# Designing a minibinder against a NUDIX hydrolase

The target is a NUDIX hydrolase from Hyphomicrobiales.

Target sequence: MAALPLRLSEAGRPELLVVTSRETRRWIVPKGWPMKGLKDHKAAAIEALEEAGVRGTMLRRAAGHYSYWRRTRTDFRLTDVVAYALKVETVLAEWKEREQREARWANLLDAADLVADPELSTLIVRLPLDAKVMKFLGWKMPG

Starting minibinder: MEEEKRALLEAIEELMESIERGQRAFMEAVDEYSPRLSPGLRRILFERAEEALKPFRRAFKSLFRLHMAVRAAR

Modelled complex:
């Protein structure tokens, strides 16, 4: 599962926090494996805290899913990730992986260009068309 | 005018969905046949596949921008 850490900029536009992966330094979103006894949206919130130093409110409904080619010890595997929207309320000065990853806030289209995984990119681009996520974030589409 | 706007938005959404379906089908095909290759060749294949999908990402973003422009029009 993954967290999509979202905020509204000073201009009132959606931004996404992206981070680099530790080994390949590819731009991604905070993600990890399911945690026993914990719902996936709560597990995603923990990954956002540990990897990107953010906390906030998670939308229980998945915002979408994407696949990427994950490297294993012996192979590459197409791996599905379920993504959950996180409305960021707190940005920390210190967190577990601060020294291991770069983190960057970007508007949605720039974030879509930055991320390495093709399906993550298209998921990010379509976020403004997801009324439930945008209402949760407090953003109204112009027009 | 209202009918034309609605029709354009639907067409743009259909194109966006088609790009997503094509992207997924391509990724699944690459994944399905990759085990027949050595690890070195698999790495090259996946790198080339990601590059091949970049035009799809650009097209998807352009369609989203067009969707926004149509919504804003009167």
């Amino acid at each position: 599962m993954a967290a999509l850490p979202l905020r509204l900029s000073e201009a009132g536009r959606p931004e996404l926090l992206v981070v680099t992966s530790r080994e390949t330094r590819r731009w991604i979103v905070p993600k990890g494996w399911p945690m026993k006894g914990l719902k996936d949206h709560k597990a995603a919130a923990i990954e956002a805290l540990e990897e990107a130093g953010v906390r906030g409110t998670m939308l229980r409904r998945a915002a979408g899913h994407y696949s990427y080619w994950r490297r294993t010890r012996t192979d590459f595997r197409l791996t599905d990730v379920v993504a959950y929207a996180l409305k960021v309320e707190t940005v920390l000065a210190e967190w577990k992986e601060r020294e291991q990853r770069e983190a960057r806030w970007a508007n949605l289209l720039d974030a879509a260009d930055l991320v390495a995984d093709p399906e993550l990119s298209t998921l990010i681009v379509r976020l403004p068309l997801d009324a439930k996520v945008m209402k949760f974030l407090g953003w109204k589409m112009p027009g | 005018m209202e009918e034309e706007k609605r029709a354009l938005l639907e067409a743009i959404e259909e194109l966006m969905e088609s790009i997503e379906r094509g992207q997924r089908a391509f990724m699944e095909a690459v994944d399905e046949y990759s085990p027949r290759l050595s690890p070195g060749l698999r790495r090259i294949l996946f790198e080339r596949a990601e590059e091949a999908l970049k035009p799809f990402r650009r097209a998807f973003k352009s369609l989203f921008r067009l969707h926004m422009a149509v919504r804003a029009a009167r």

Every structure here is computed, and each reported effect is a prediction about the modelled interface, not a measurement.

## The faces of the two binder helices

The first design swaps M to I at position 27 and V to Y at position 30, both in helix 1. Checked in silico, it looks like a downgrade from its parent, the starting sequence. M27 reaches target S67, W69 and E119, whereas I27 keeps only E119 and adds L78. Y30 meets target W69 just as V30 does. Branched isoleucine may lack the reach this spot needs, though either swap could be responsible.

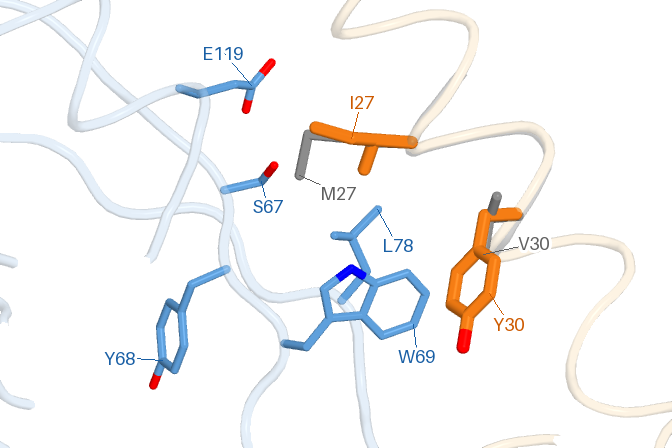
M to I at position 27 and V to Y at position 30 near target S67, W69, L78 and E119, with old side chains gray, new ones orange and target residues blue. These views use one predicted model apiece and draw its polar contacts as dashes; the discussion ignores those that don't recur across predictions.

In helix 2, the swaps are L to I at position 53 and F to Y at position 64. The predicted hold on the target is looser. I53 still rests on target P118, and Y64 keeps target L109, V125, P128 and L129, so these contacts do not explain the drop. A hydroxyl may be unwelcome in that greasy patch.

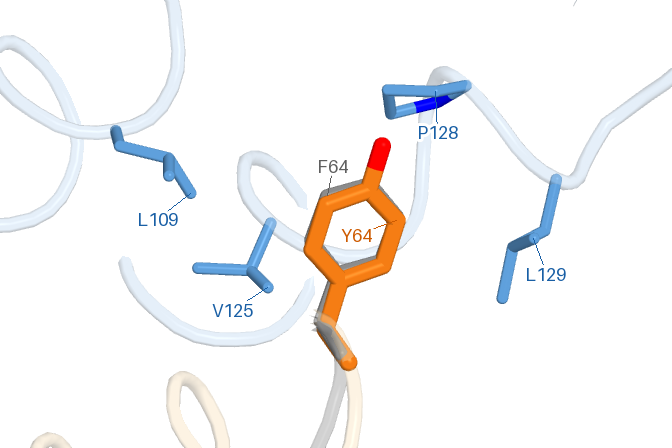
F to Y at position 64, with target L109, V125, P128 and L129.

Following E to F at position 28 and P to K at position 35, the target is predicted to be bound better than by the parent. E28 only grazes target L78, while F28 settles against it, and binder D31 gains a hydrogen bond to target W69. Position 35 has no lasting target contact either way. The ring suits a leucine neighbor, but its share of the gain is not isolated. Both swaps carry forward into the new parent.

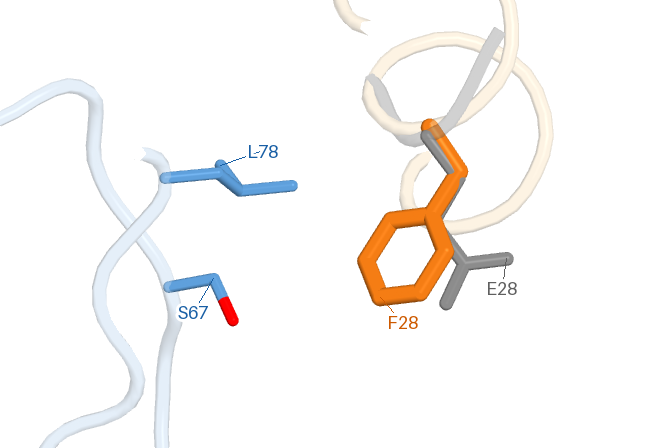
E to F at position 28, with target S67 and L78.

## Charged side chains across the interface

With E to D at position 20 and R to E at position 65, the modelled complex binds much less tightly than the parent's. D20 keeps the salt bridge to target R126 and adds a hydrogen bond to target T122. E65 lies against target L109, which R65 only brushes. An acid beside that leucine, on a helix that also carries the acidic target D113, may be costly.

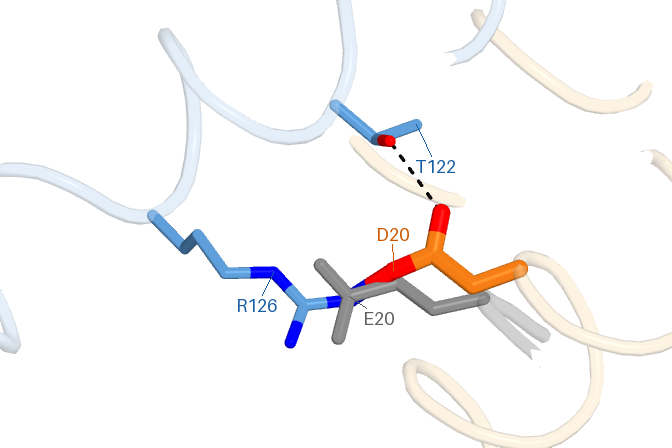
E to D at position 20, with target T122 and R126.

The next design swaps L to D at position 53 and R to K at position 57. In silico, it looks like a large downgrade. D53 puts a charge against the nonpolar ring of target P118, a likely penalty. R57 hydrogen-bonds to target S121 and the backbone of A112 and V115, while K57 bonds to the backbone of A116 instead.

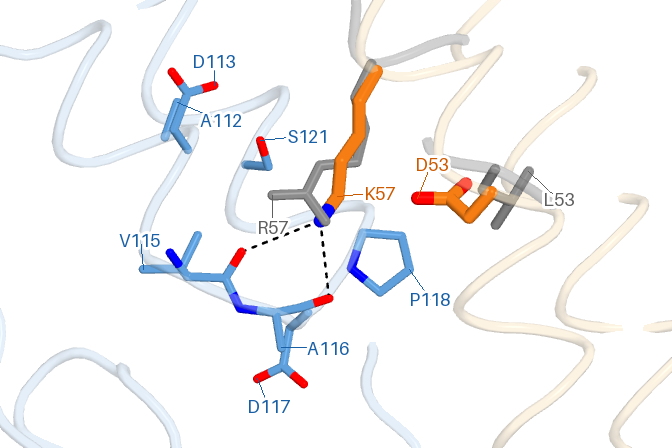
R to K at position 57 and L to D at position 53, with target A112, V115, A116, P118 and S121.

Now the swaps are E to W at position 50 and M to F at position 68. The computed hold is much looser. W50 gives up the salt bridge to target R26 for contact with target W69 and a bond to the A116 backbone. F68 keeps target M141 and adds P142. Binder D31, however, loses target W69, so the added bulk may disturb the neighboring fit.

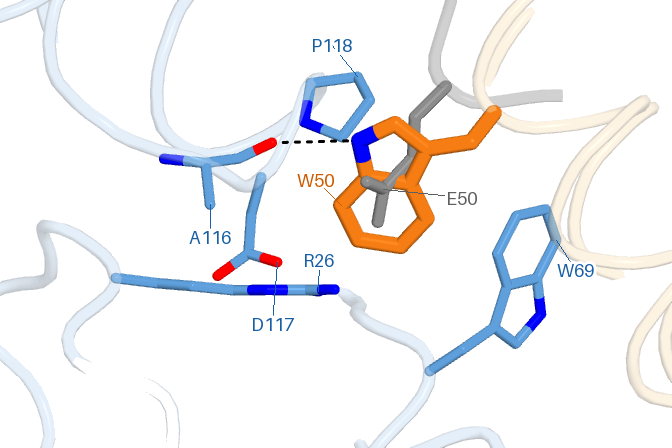
E to W at position 50, with target R26, W69, A116 and P118.

After E to D at position 20 and R to S at position 24, the target is expected to be bound about as well as by the parent, which stays in place. D20 again pairs with target R126. S24 trades salt bridges to target D80 and E119 for a hydrogen bond to E119, so those bridges appear dispensable. Since D20 is tolerated here, E65 becomes the likelier cause of the earlier large drop.

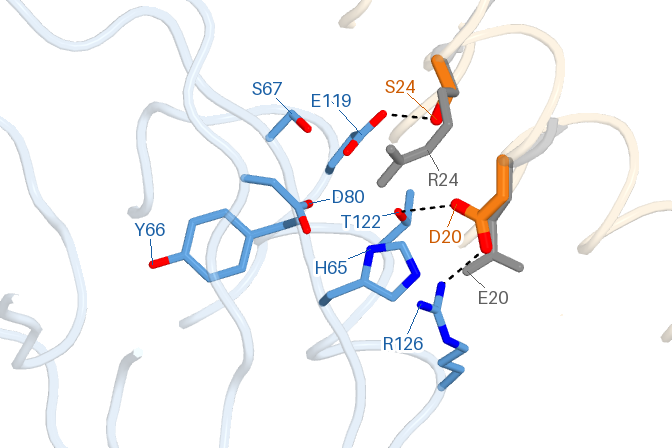
R to S at position 24 and E to D at position 20, with target D80, E119, T122 and R126.

The variant with D to A at position 31 and R to K at position 57 is predicted to bind less tightly than the parent. A31 cannot hydrogen-bond to target W69 and hardly reaches W69 or L78. K57 bonds to the backbone of target A112 and D113, but no longer lies against P118 and S121. Either loss could matter.

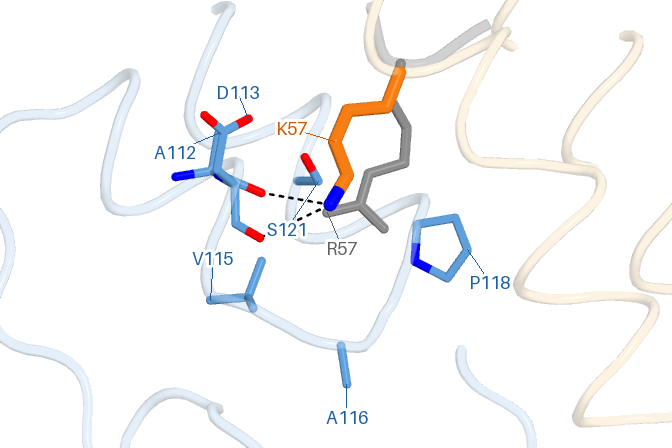
R to K at position 57, with target A112, D113, P118 and S121.

Another design pairs L to V at position 53 with R to K at position 57. The computed result is a large downgrade. V53 still touches target P118, though with a smaller side chain. K57 bonds only to the target A112 backbone and again leaves P118 and S121. Together the swaps probably cover the proline too thinly.

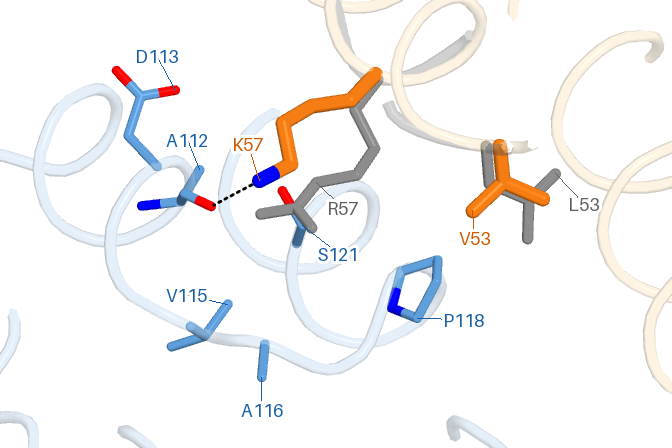
R to K at position 57 and L to V at position 53, with target A112, P118 and S121.

Here the swaps are E to K at position 20 and A to I at position 49. The predicted grip is much looser. K20 replaces the salt bridge to target R126 with two positive charges side by side, a plausible source of repulsion. I49 touches target W69 as A49 does, although its bulk could also contribute.

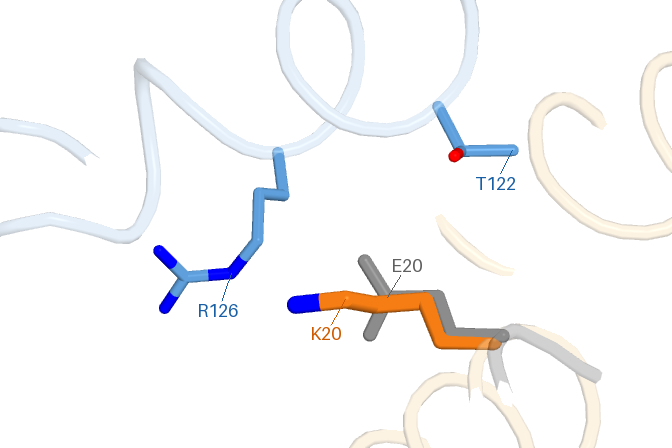
E to K at position 20, with target T122 and R126.

Following E to K at position 50 and R to L at position 65, the model has the target bound about as well as before, and the parent is kept. K50 faces target R26 with a like charge, but removes the acid beside target D117 and stays against P118. These effects may cancel. L65 also makes a nonpolar contact with target L109, which could mask a cost.

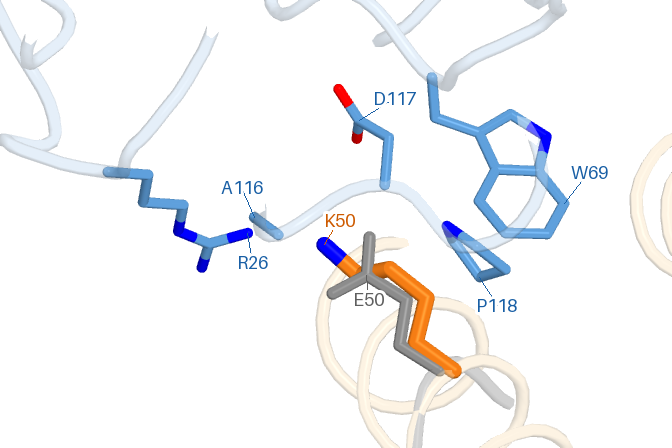
E to K at position 50, with target R26, D117 and P118.

## Around the target helix from P118 to L129

With V to M at position 30 and F to D at position 60, the complex is predicted to be much less tight than the parent's. F60 spreads over target T122, V125 and R126, whereas D60 offers only a salt bridge to R126. M30 also slips away from target W69. An ion pair seems a poor substitute for this nonpolar cover.

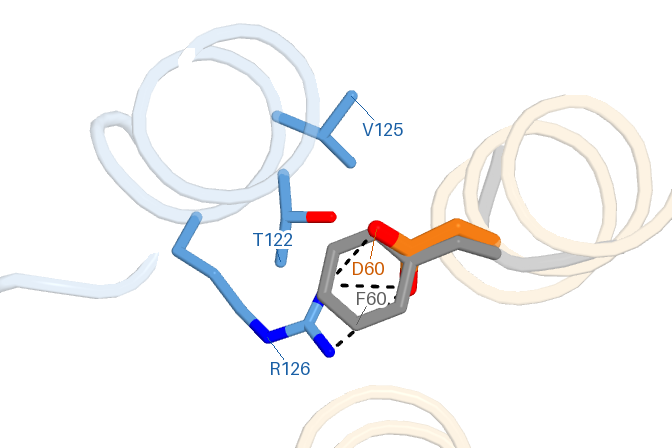
F to D at position 60, with target T122, V125 and R126.

The following design swaps R to H at position 24 and R to I at position 57. Checked in silico, it looks like an upgrade. H24 loses the salt bridges but rests against target E119 and hydrogen-bonds to it. I57 gives up the arginine's hydrogen bonds while staying against target P118 and S121. A compact nonpolar group may cover this spot without the cost of burying a charge, though neither swap is tested alone. Both carry forward into the new parent.

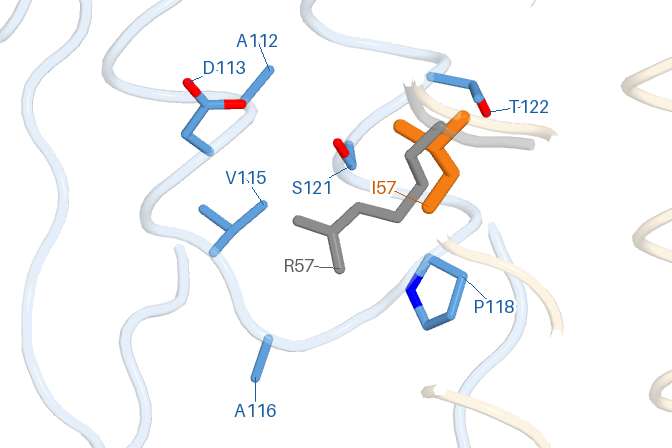
R to I at position 57, with target A112, V115, P118 and S121.

## Aromatic contacts and the edges of the site

The swaps this time are F to S at position 28 and E to D at position 50. The predicted hold is looser. In this parent F28 only skims target L78, as does S28. D50 touches target W69 but loses R26 and P118, and binder D31 loses its hydrogen bond to W69. Since K50 is tolerated without the R26 bridge, shorter reach or the missing ring is the likelier explanation.

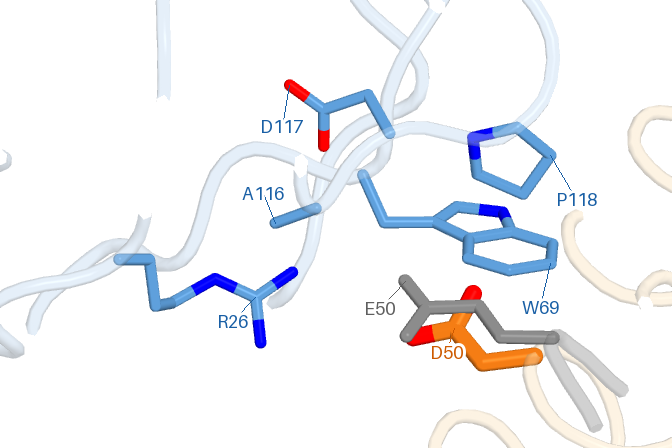
E to D at position 50, with target R26, W69 and P118.

After F to N at position 46 and F to W at position 64, the target is expected to be bound less well than by the parent. N46 still meets target W69 and F76, but a small amide probably suits those rings less than phenylalanine does. W64 shifts from target L109 to M141, which binder M68 then loses, suggesting crowding.

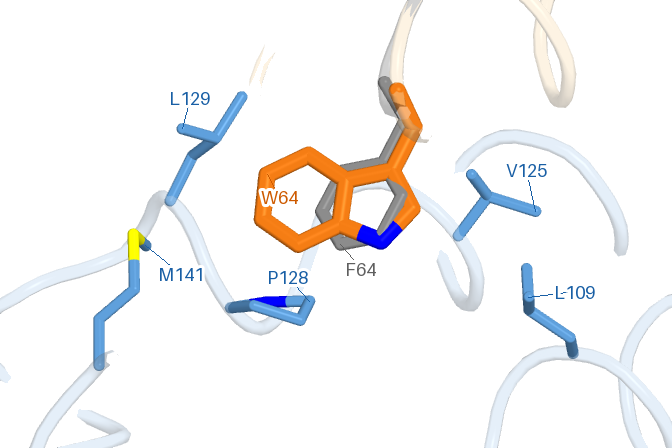
F to W at position 64, with target L109, V125, P128, L129 and M141.

The variant with E to G at position 20 and P to R at position 39 is predicted to bind less tightly than the parent. G20 has no side chain to pair with target R126 and may also weaken helix 1. R39 moves from target T74 and D75 to D75 and F76 without forming a salt bridge, so it seems to offer little in return.

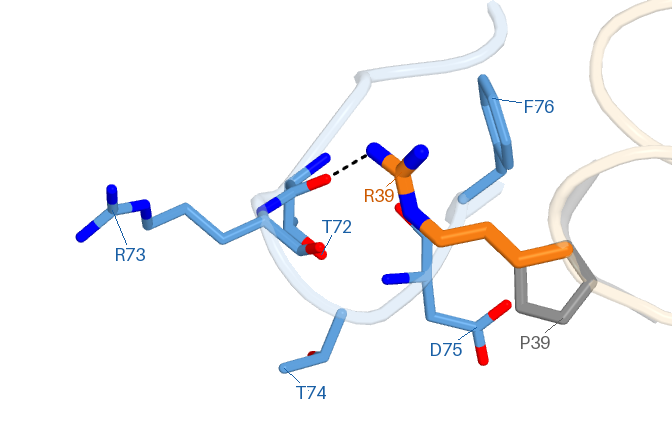
P to R at position 39, with target T74, D75 and F76.

## What this target wants

The best design carries R to H at position 24, E to F at position 28, P to K at position 35 and R to I at position 57. Its modelled interface is confident, and its predicted binding is far better than that of the start.

Final minibinder: MEEEKRALLEAIEELMESIERGQHAFMFAVDEYSKRLSPGLRRILFERAEEALKPFIRAFKSLFRLHMAVRAAR

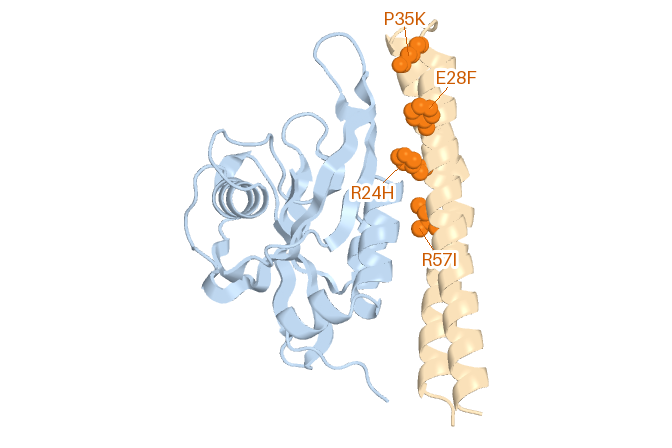
The final complex, with the target pale blue, the binder pale orange and the side chains changed from the start as orange spheres.

The predictions favor a nonpolar stripe along binder helix 2: L53 and I57 over target P118, F60 over target T122 and V125, and F64 among target L109, V125, P128 and L129. Around target W69 they favor keeping binder M27, V30 and F46, with D31 as a hydrogen-bond partner and F28 near target L78. They also favor an acid at binder position 20 facing target R126, while histidine or serine at position 24 can meet target E119 without a salt bridge.

Because the swaps come in pairs, these preferences remain inferences. The predictions argue against aspartate at binder positions 53 and 60, an acid at 65, lysine at 20 or 57, and rings larger than phenylalanine at 64. Position 50 appears to tolerate either charge on a long side chain, but fares worse in designs with short aspartate or bulky tryptophan there.